# Designing a minibinder for a plant leucine-rich repeat protein

The target is a leucine-rich repeat-containing N-terminal plant-type domain-containing protein from the grass family, Poaceae.

Target sequence: MLHRSATSFLLLLLSATTFSHGVSLTTHALWQPQPPAGSNTASCIGKERDALLAFKQGITSDPEGDLASWNEDQEDCCRWRGVQCSNATGHVLKLRLRNKHADPYGNPITPLVGQISQSLLALERLEYLDLSSNHLEGTTGRIPEFLGSLKNLKYLNLSGNMFSDKVPSQLGNLSNLQYLDLSGT

Starting binder: MKPKTIRIRIGDYQFEIDPSSPTGEYSEFPARRRDGTLVRVRMKRDPDAKSGLPLLSEDAIEEID

Computed backbone of the complex, before any changes:
Amino acid sequence: MLHRSATSFLLLLLSATTFSHGVSLTTHALWQPQPPAGSNTASCIGKERDALLAFKQGITSDPEGDLASWNEDQEDCCRWRGVQCSNATGHVLKLRLRNKHADPYGNPITPLVGQISQSLLALERLEYLDLSSNHLEGTTGRIPEFLGSLKNLKYLNLSGNMFSDKVPSQLGNLSNLQYLDLSGT
Amino acid sequence: MKPKTIRIRIGDYQFEIDPSSPTGEYSEFPARRRDGTLVRVRMKRDPDAKSGLPLLSEDAIEEID
């Protein structure tokens, strides 16, 4: 690798003289990947990753690319935009897909469009689901009954979506629920 | 321990309910309109809900005095 005396001093001198441009910059400092946040914890669970990809398949329009990071190139779904996992277990705890973009009249400009897949049932530890201000619907055009089986939900926000007027009684099964927003639906 | 309540927004109203409270055919409770005005509302019980939640429909909300 390096002769101890001559090459070691030469590398130090080159590092001092070329620091700002990095031609002699050690590739270790620039090239080594930094560990991601939570790298010393459990990674994304494969079954839950597959469930999120199936949910993405139900989305027919994503103008802002909010789901672009949801792909096979990024294997750890805990790094996907809008996805938050338990550091201890790797289970998906939160899914935050609220559309923040609106025209001057408050209408969503660039909503996610599609159907909410029941694949979300595989997210067994999900506590927080925010799909607000999108153009999402259930398979029947109603709020999906299966959301009542997400037994760990504490927060459910479906406001501002394209649901029909009936709210399924199964939402009454959410014994841990602390917040429910169905306004504008 | 504190009673558990659920904060709900539906239509023009925001309110809190205790899903463990026994209810008759209707529940009455305070609510806030979107403009912040405190009102009282009546909502029909949802006979299909296991938790005692009212019918979660804007049409089911009736302001009372």

Every structure and change in binding described here is a prediction, not a measurement.

## Round 1

Problem: R9, on the binder's first strand, forms backbone hydrogen bonds with target L180, L182 and S183, and a salt bridge with D181. What does R9->V do?

Solution: Computed binding is about level, and the starting design remains the incumbent. Valine loses the salt bridge but keeps the backbone bonds and still touches D181, suggesting that the charge pair adds little.

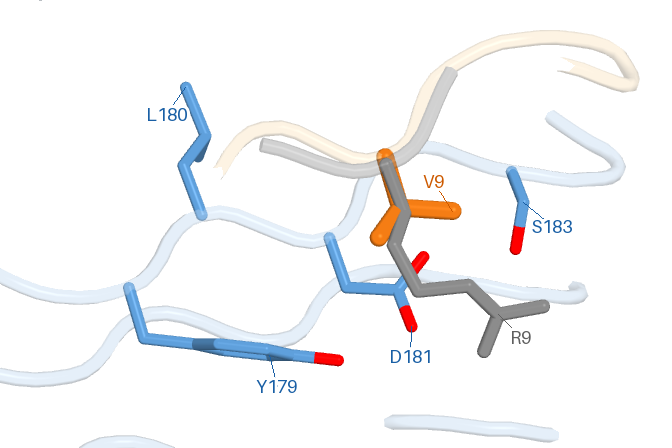
R9->V, with the old side chain gray, the new one orange, and target Y179, L180, D181 and S183 blue. Dashes in these pictures mark polar contacts in a single prediction; a bond that most other predictions lack is treated as absent in the text.

## Round 2

Problem: Binder strand residue R7 pairs its backbone with target Q178 and L180 and rests on Y179, while binder loop residue L56 meets target V167. What follows from R7->L and L56->F?

Solution: The design is expected to bind about as well, so the incumbent stays. Both positions keep their contacts, and binder E58 gains a salt bridge to target K166 without evident benefit. Strand pairing apparently does not need arginine at position 7.

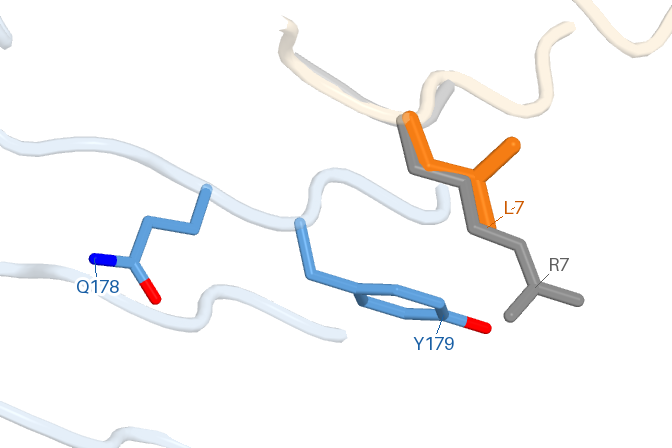
R7->L beside target Q178 and Y179.

## Round 3

Problem: Binder T5 grazes target Q178, R7 pairs with the target strand, and L53 lies against target G172. How do T5->I, R7->P and L53->K fare?

Solution: Computed binding drops sharply, and all are discarded. No reliable placement emerges. Proline lacks the backbone NH used in strand pairing, making it a plausible culprit, though the other substitutions could contribute.

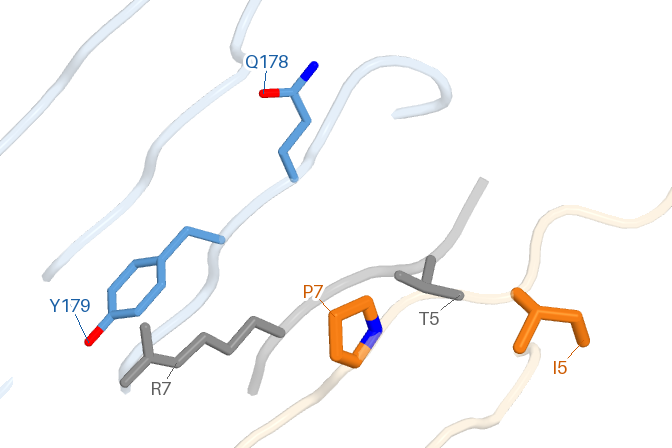
R7->P and T5->I near target Q178 and Y179.

## Round 4

Problem: Binder loop residue T5 only brushes target Q178. Does T5->S matter?

Solution: Predicted binding hardly moves, and T5 stays. Serine makes the same glancing contact, so threonine's methyl group seems dispensable.

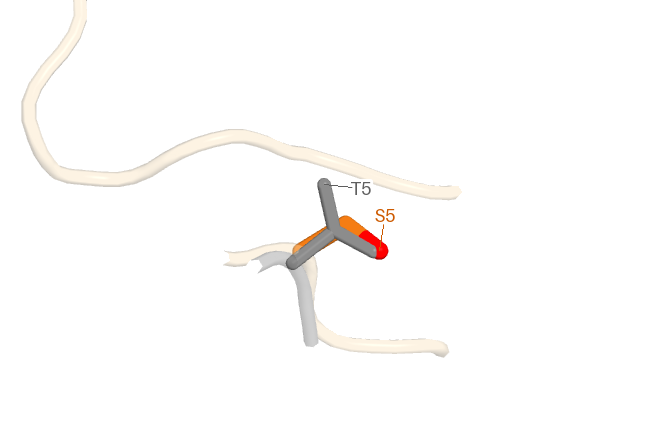
T5->S, with no target residue close enough to draw.

## Round 5

Problem: Binder R7 lies along target Q178, Y179 and L180, and loop residue D46 just reaches target S169. What happens with R7->E and D46->N?

Solution: This is expected to be a stronger binder and becomes the incumbent. E7 preserves the strand contacts, while N46 hydrogen bonds to the S169 backbone. Asparagine's side chain can donate a hydrogen bond where aspartate's cannot, which may help, but neither substitution is tested alone.

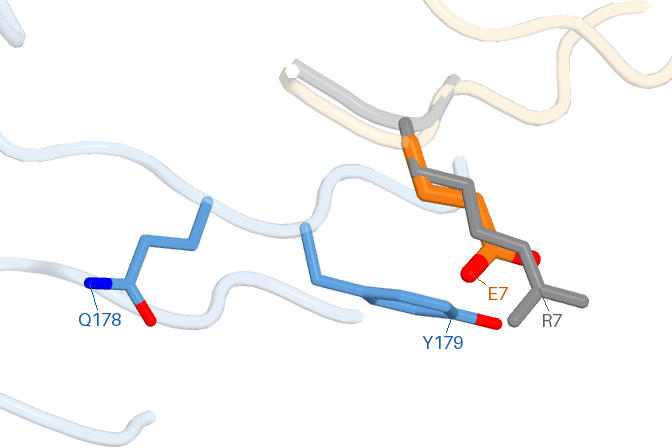
R7->E beside target Q178 and Y179.

## Round 6

Problem: Binder strand residue I6 nestles against target L177 and Q178, and loop residue L53 against target G172. What comes of I6->L and L53->K?

Solution: By the model, the design is far less likely to bind, and the incumbent holds. There is no dependable complex to inspect. L53->K also features in round 3's steep fall, casting suspicion on lysine, although leucine's different branching at position 6 could matter too.

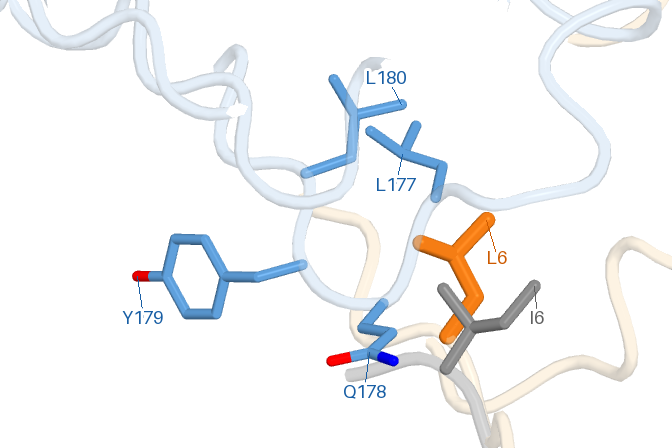
I6->L with target L177, Q178, Y179 and L180.

## Round 7

Problem: In the incumbent, R9 bonds to the target backbone and leans on target D181, while L56 touches target V167, L171 and L180. What do R9->Y and L56->I change?

Solution: Computed binding stays much the same, and neither is kept. Y9 retains the backbone bonds and contacts both target Y179 and D181, whereas I56 only skims V167. A gain may offset a loss, or both may be unimportant.

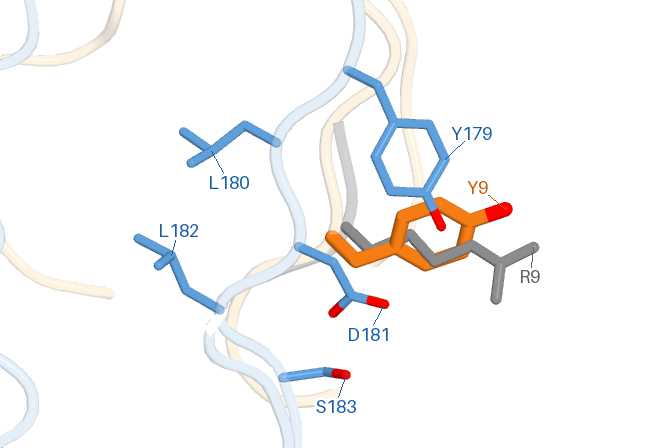
R9->Y alongside target Y179 through S183.

## Round 8

Problem: Binder R9 pairs with target L180, L182 and S183, and binder L56 covers a hydrophobic patch around target L171. What about R9->S with L56->F?

Solution: Computed binding goes down, so the pair is dropped. The binder docks differently, with S9 faintly touching target L174 and L177, and F56 bonding backbone to backbone with L180. Since F56 is tolerated in round 2, serine's lower strand preference is a possible cause.

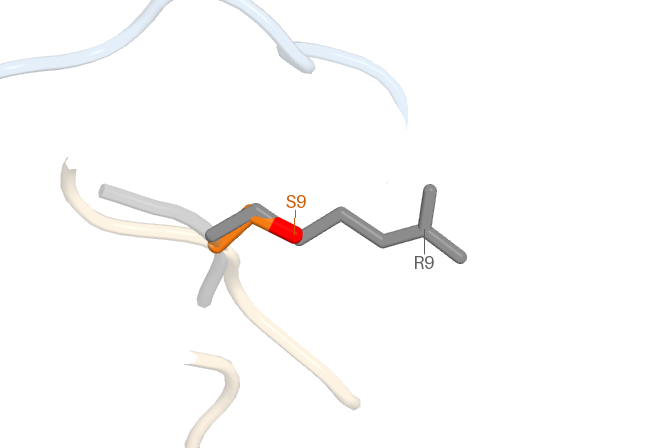
R9->S, with the old binder overlaid on the new pose and no target residue close enough to draw.

## Round 9

Problem: Binder loop residues A49 and S51 both meet target G172, with S51 hydrogen bonding to its backbone and touching target S175. How do A49->N and S51->Q do alongside R9->V in the paired strand?

Solution: The result is expected to be a weaker binder and is set aside. N49 and Q51 touch G172, but the hydrogen bond is gone, as are those to target S183 and S169. Binder D59 also approaches the like-charged target D165. R9->V alone is neutral in round 1, which points tentatively to the loop substitutions.

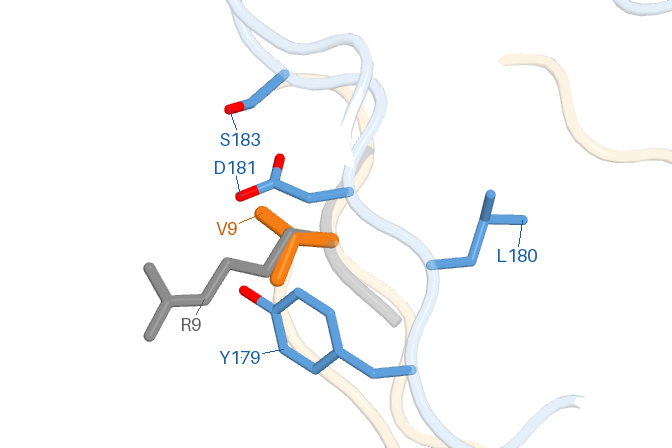
R9->V near target Y179, L180, D181 and S183.

## Round 10

Problem: Binder I6 contacts target L177 and Q178, E7 pairs with the target strand, and D48 grazes target N173. Where do I6->M, E7->R and D48->T lead?

Solution: Binding is less likely, by the model, and the incumbent stands. The binder's placement is uncertain, so contacts offer no explanation. Flexible methionine may support the strand less well, and restoring R7 may undo some of round 5's gain.

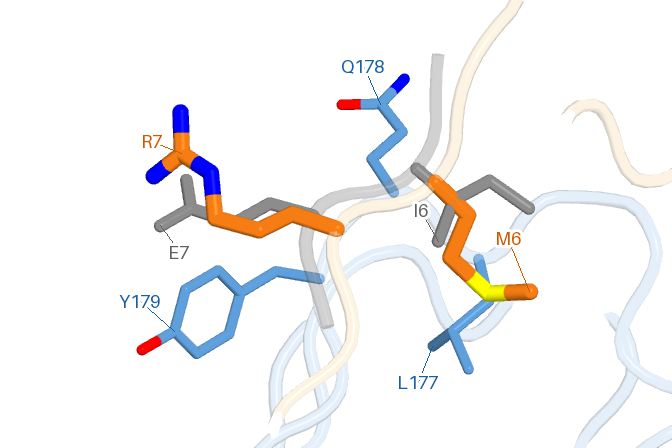
E7->R and I6->M with target L177, Q178 and Y179.

## Round 11

Problem: Binder T5 brushes target Q178, E7 bonds to target Q178 and L180, and loop residue L55 has no lasting target contact. What is the effect of T5->I, E7->K and L55->P?

Solution: A much weaker binder is expected, and nothing carries forward. The model finds no convincing complex. Proline could distort the loop, the charge reversal could hurt, and T5->I recurs from round 3, but these effects cannot be separated.

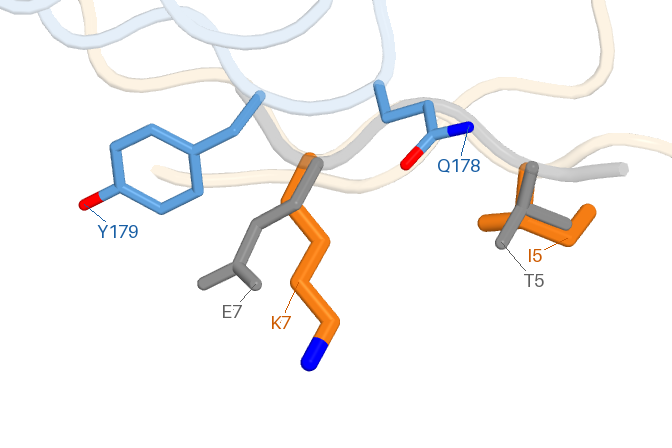
E7->K and T5->I near target Q178 and Y179.

## Round 12

Problem: Binder R9 bonds to the target backbone around D181, and binder L53 rests on target G172. How does the design respond to R9->G and L53->Y?

Solution: Computed binding falls, leaving the incumbent in place. No trustworthy arrangement is predicted. Glycine may loosen the strand, or tyrosine may be too bulky for the loop.

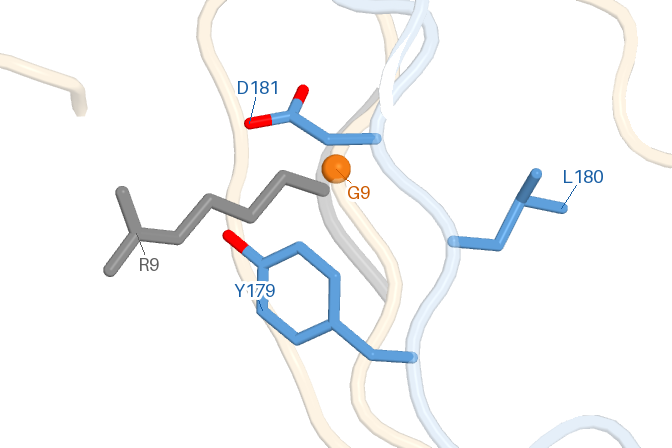
R9->G beside target Y179, L180 and D181.

## Round 13

Problem: Binder I6 sits against target L177 and Q178, while loop residue D59 has no consistent target partner. What do I6->V and D59->E bring?

Solution: Computed binding goes up, and both join the incumbent. V6 keeps the same partners, E59 gains none, and binder L56 loses target V167, so contacts do not explain the gain. Valine does share isoleucine's strand-favoring beta branching, which leucine and methionine lack.

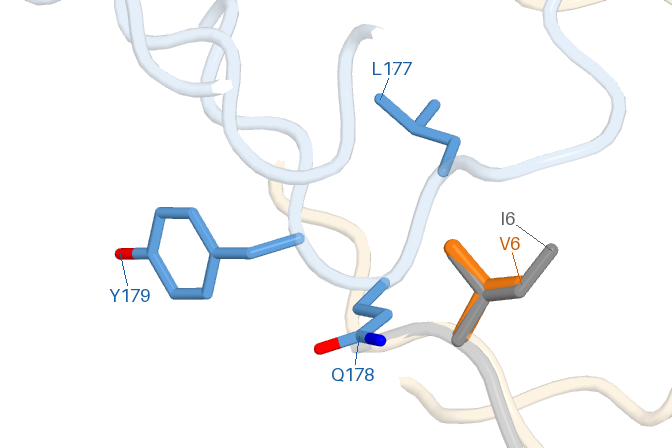
I6->V with target L177, Q178 and Y179.

## Round 14

Problem: In the binder's loops, K4 has no steady hold on the target, and K50 lightly touches target G172 and N173. Do K4->R and K50->P make a difference?

Solution: The design is about as likely to bind, by the model, and neither is adopted. R4 hydrogen bonds to the backbone of target S175 and L177, and P50 settles against N173, but binder L53 leaves G172. These shifts may cancel out.

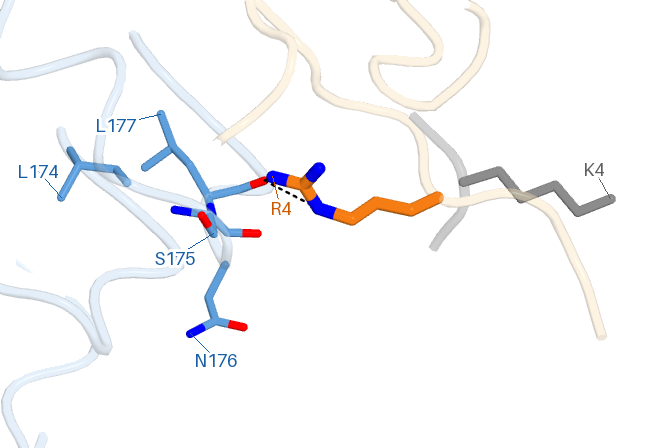
K4->R near target L174, S175, N176 and L177.

## Round 15

Problem: Binder strand residue I8 rests on target L180, while loop residues K4 and P22 lack stable target contacts. What results from K4->R, I8->L and P22->V?

Solution: The model rates this design more likely to bind, making it the incumbent. R4 again bonds to target S175 and L177, and L8 stays on L180, while binder I10 and L53 lose target L182 and G172, respectively. The same R4 bonds bring no net gain in round 14, so L8 or V22 may contribute.

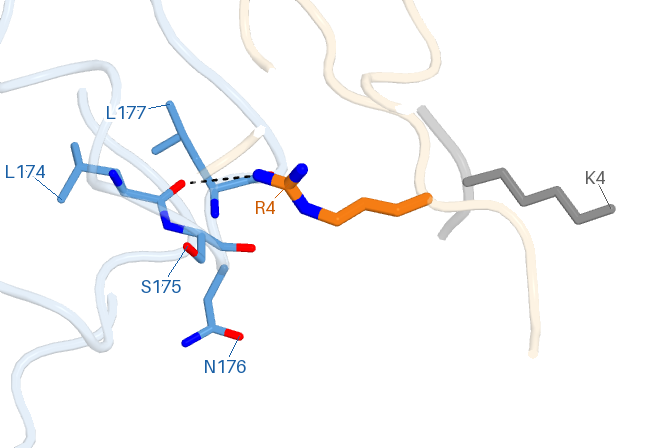
K4->R alongside target L174 through L177.

## Round 16

Problem: Binder loop residue L55 makes no persistent contact with the target. What does L55->I do?

Solution: A stronger binder is expected, and the substitution is kept. I55 has no steady target contact either, but binder K50 gains a backbone hydrogen bond to target S175, and binder L56 leaves target L180. The effect is probably indirect, through the shape of the loop.

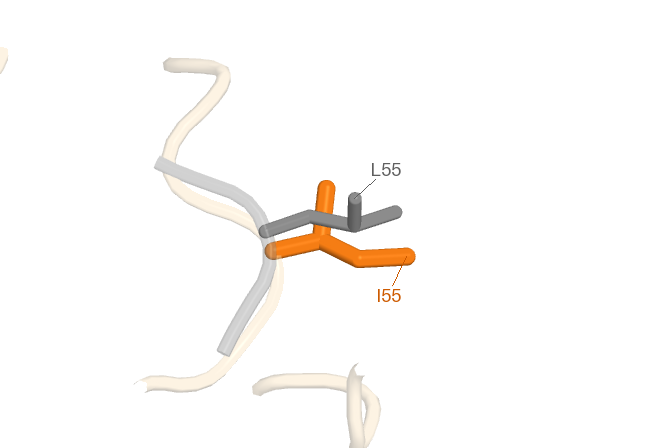
L55->I, with no target residue close enough to draw.

## What this target wants

The best design comes from round 16 and is expected to be a far stronger binder than the start. It carries K4->R, I6->V, R7->E, I8->L, P22->V, D46->N, L55->I and D59->E.

Final binder: MKPRTVELRIGDYQFEIDPSSVTGEYSEFPARRRDGTLVRVRMKRNPDAKSGLPILSEEAIEEID

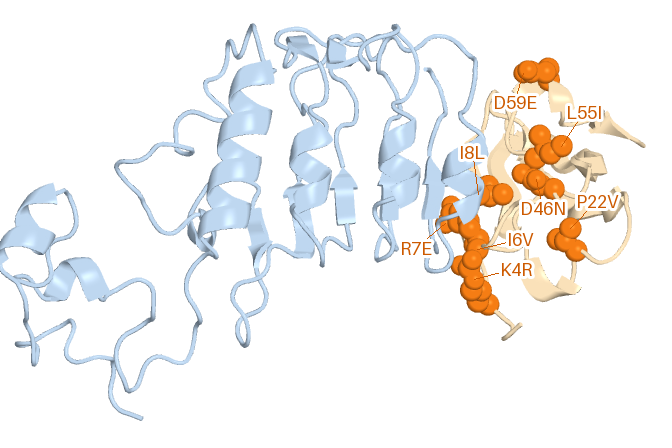
The final complex, with the target pale blue, the binder pale orange, and side chains that differ from the start as orange spheres.

The predictions favor a binder strand, positions 6 to 9, whose backbone pairs with target Q178, L180, L182 and S183. Position 6 appears to suit a beta-branched hydrophobic residue against target L177, and position 8 an aliphatic one against L180. The best design places glutamate at 7, over target Y179. Position 9 accepts arginine, valine or tyrosine, with no apparent need for a salt bridge.

Beside the strand, binder R4 donates hydrogen bonds to the backbone of target S175 and L177. Binder positions 49 to 51 hold the region around target G172, seemingly best with small residues at 49 and 51, and isoleucine is preferred over leucine at 55.

The predictions argue against proline at binder position 7 or 55, glycine or serine at 9, leucine or methionine at 6, lysine or tyrosine at 53, isoleucine at 5, and a return to positive charge at 7. Each appears only alongside other substitutions, so these warnings are tentative.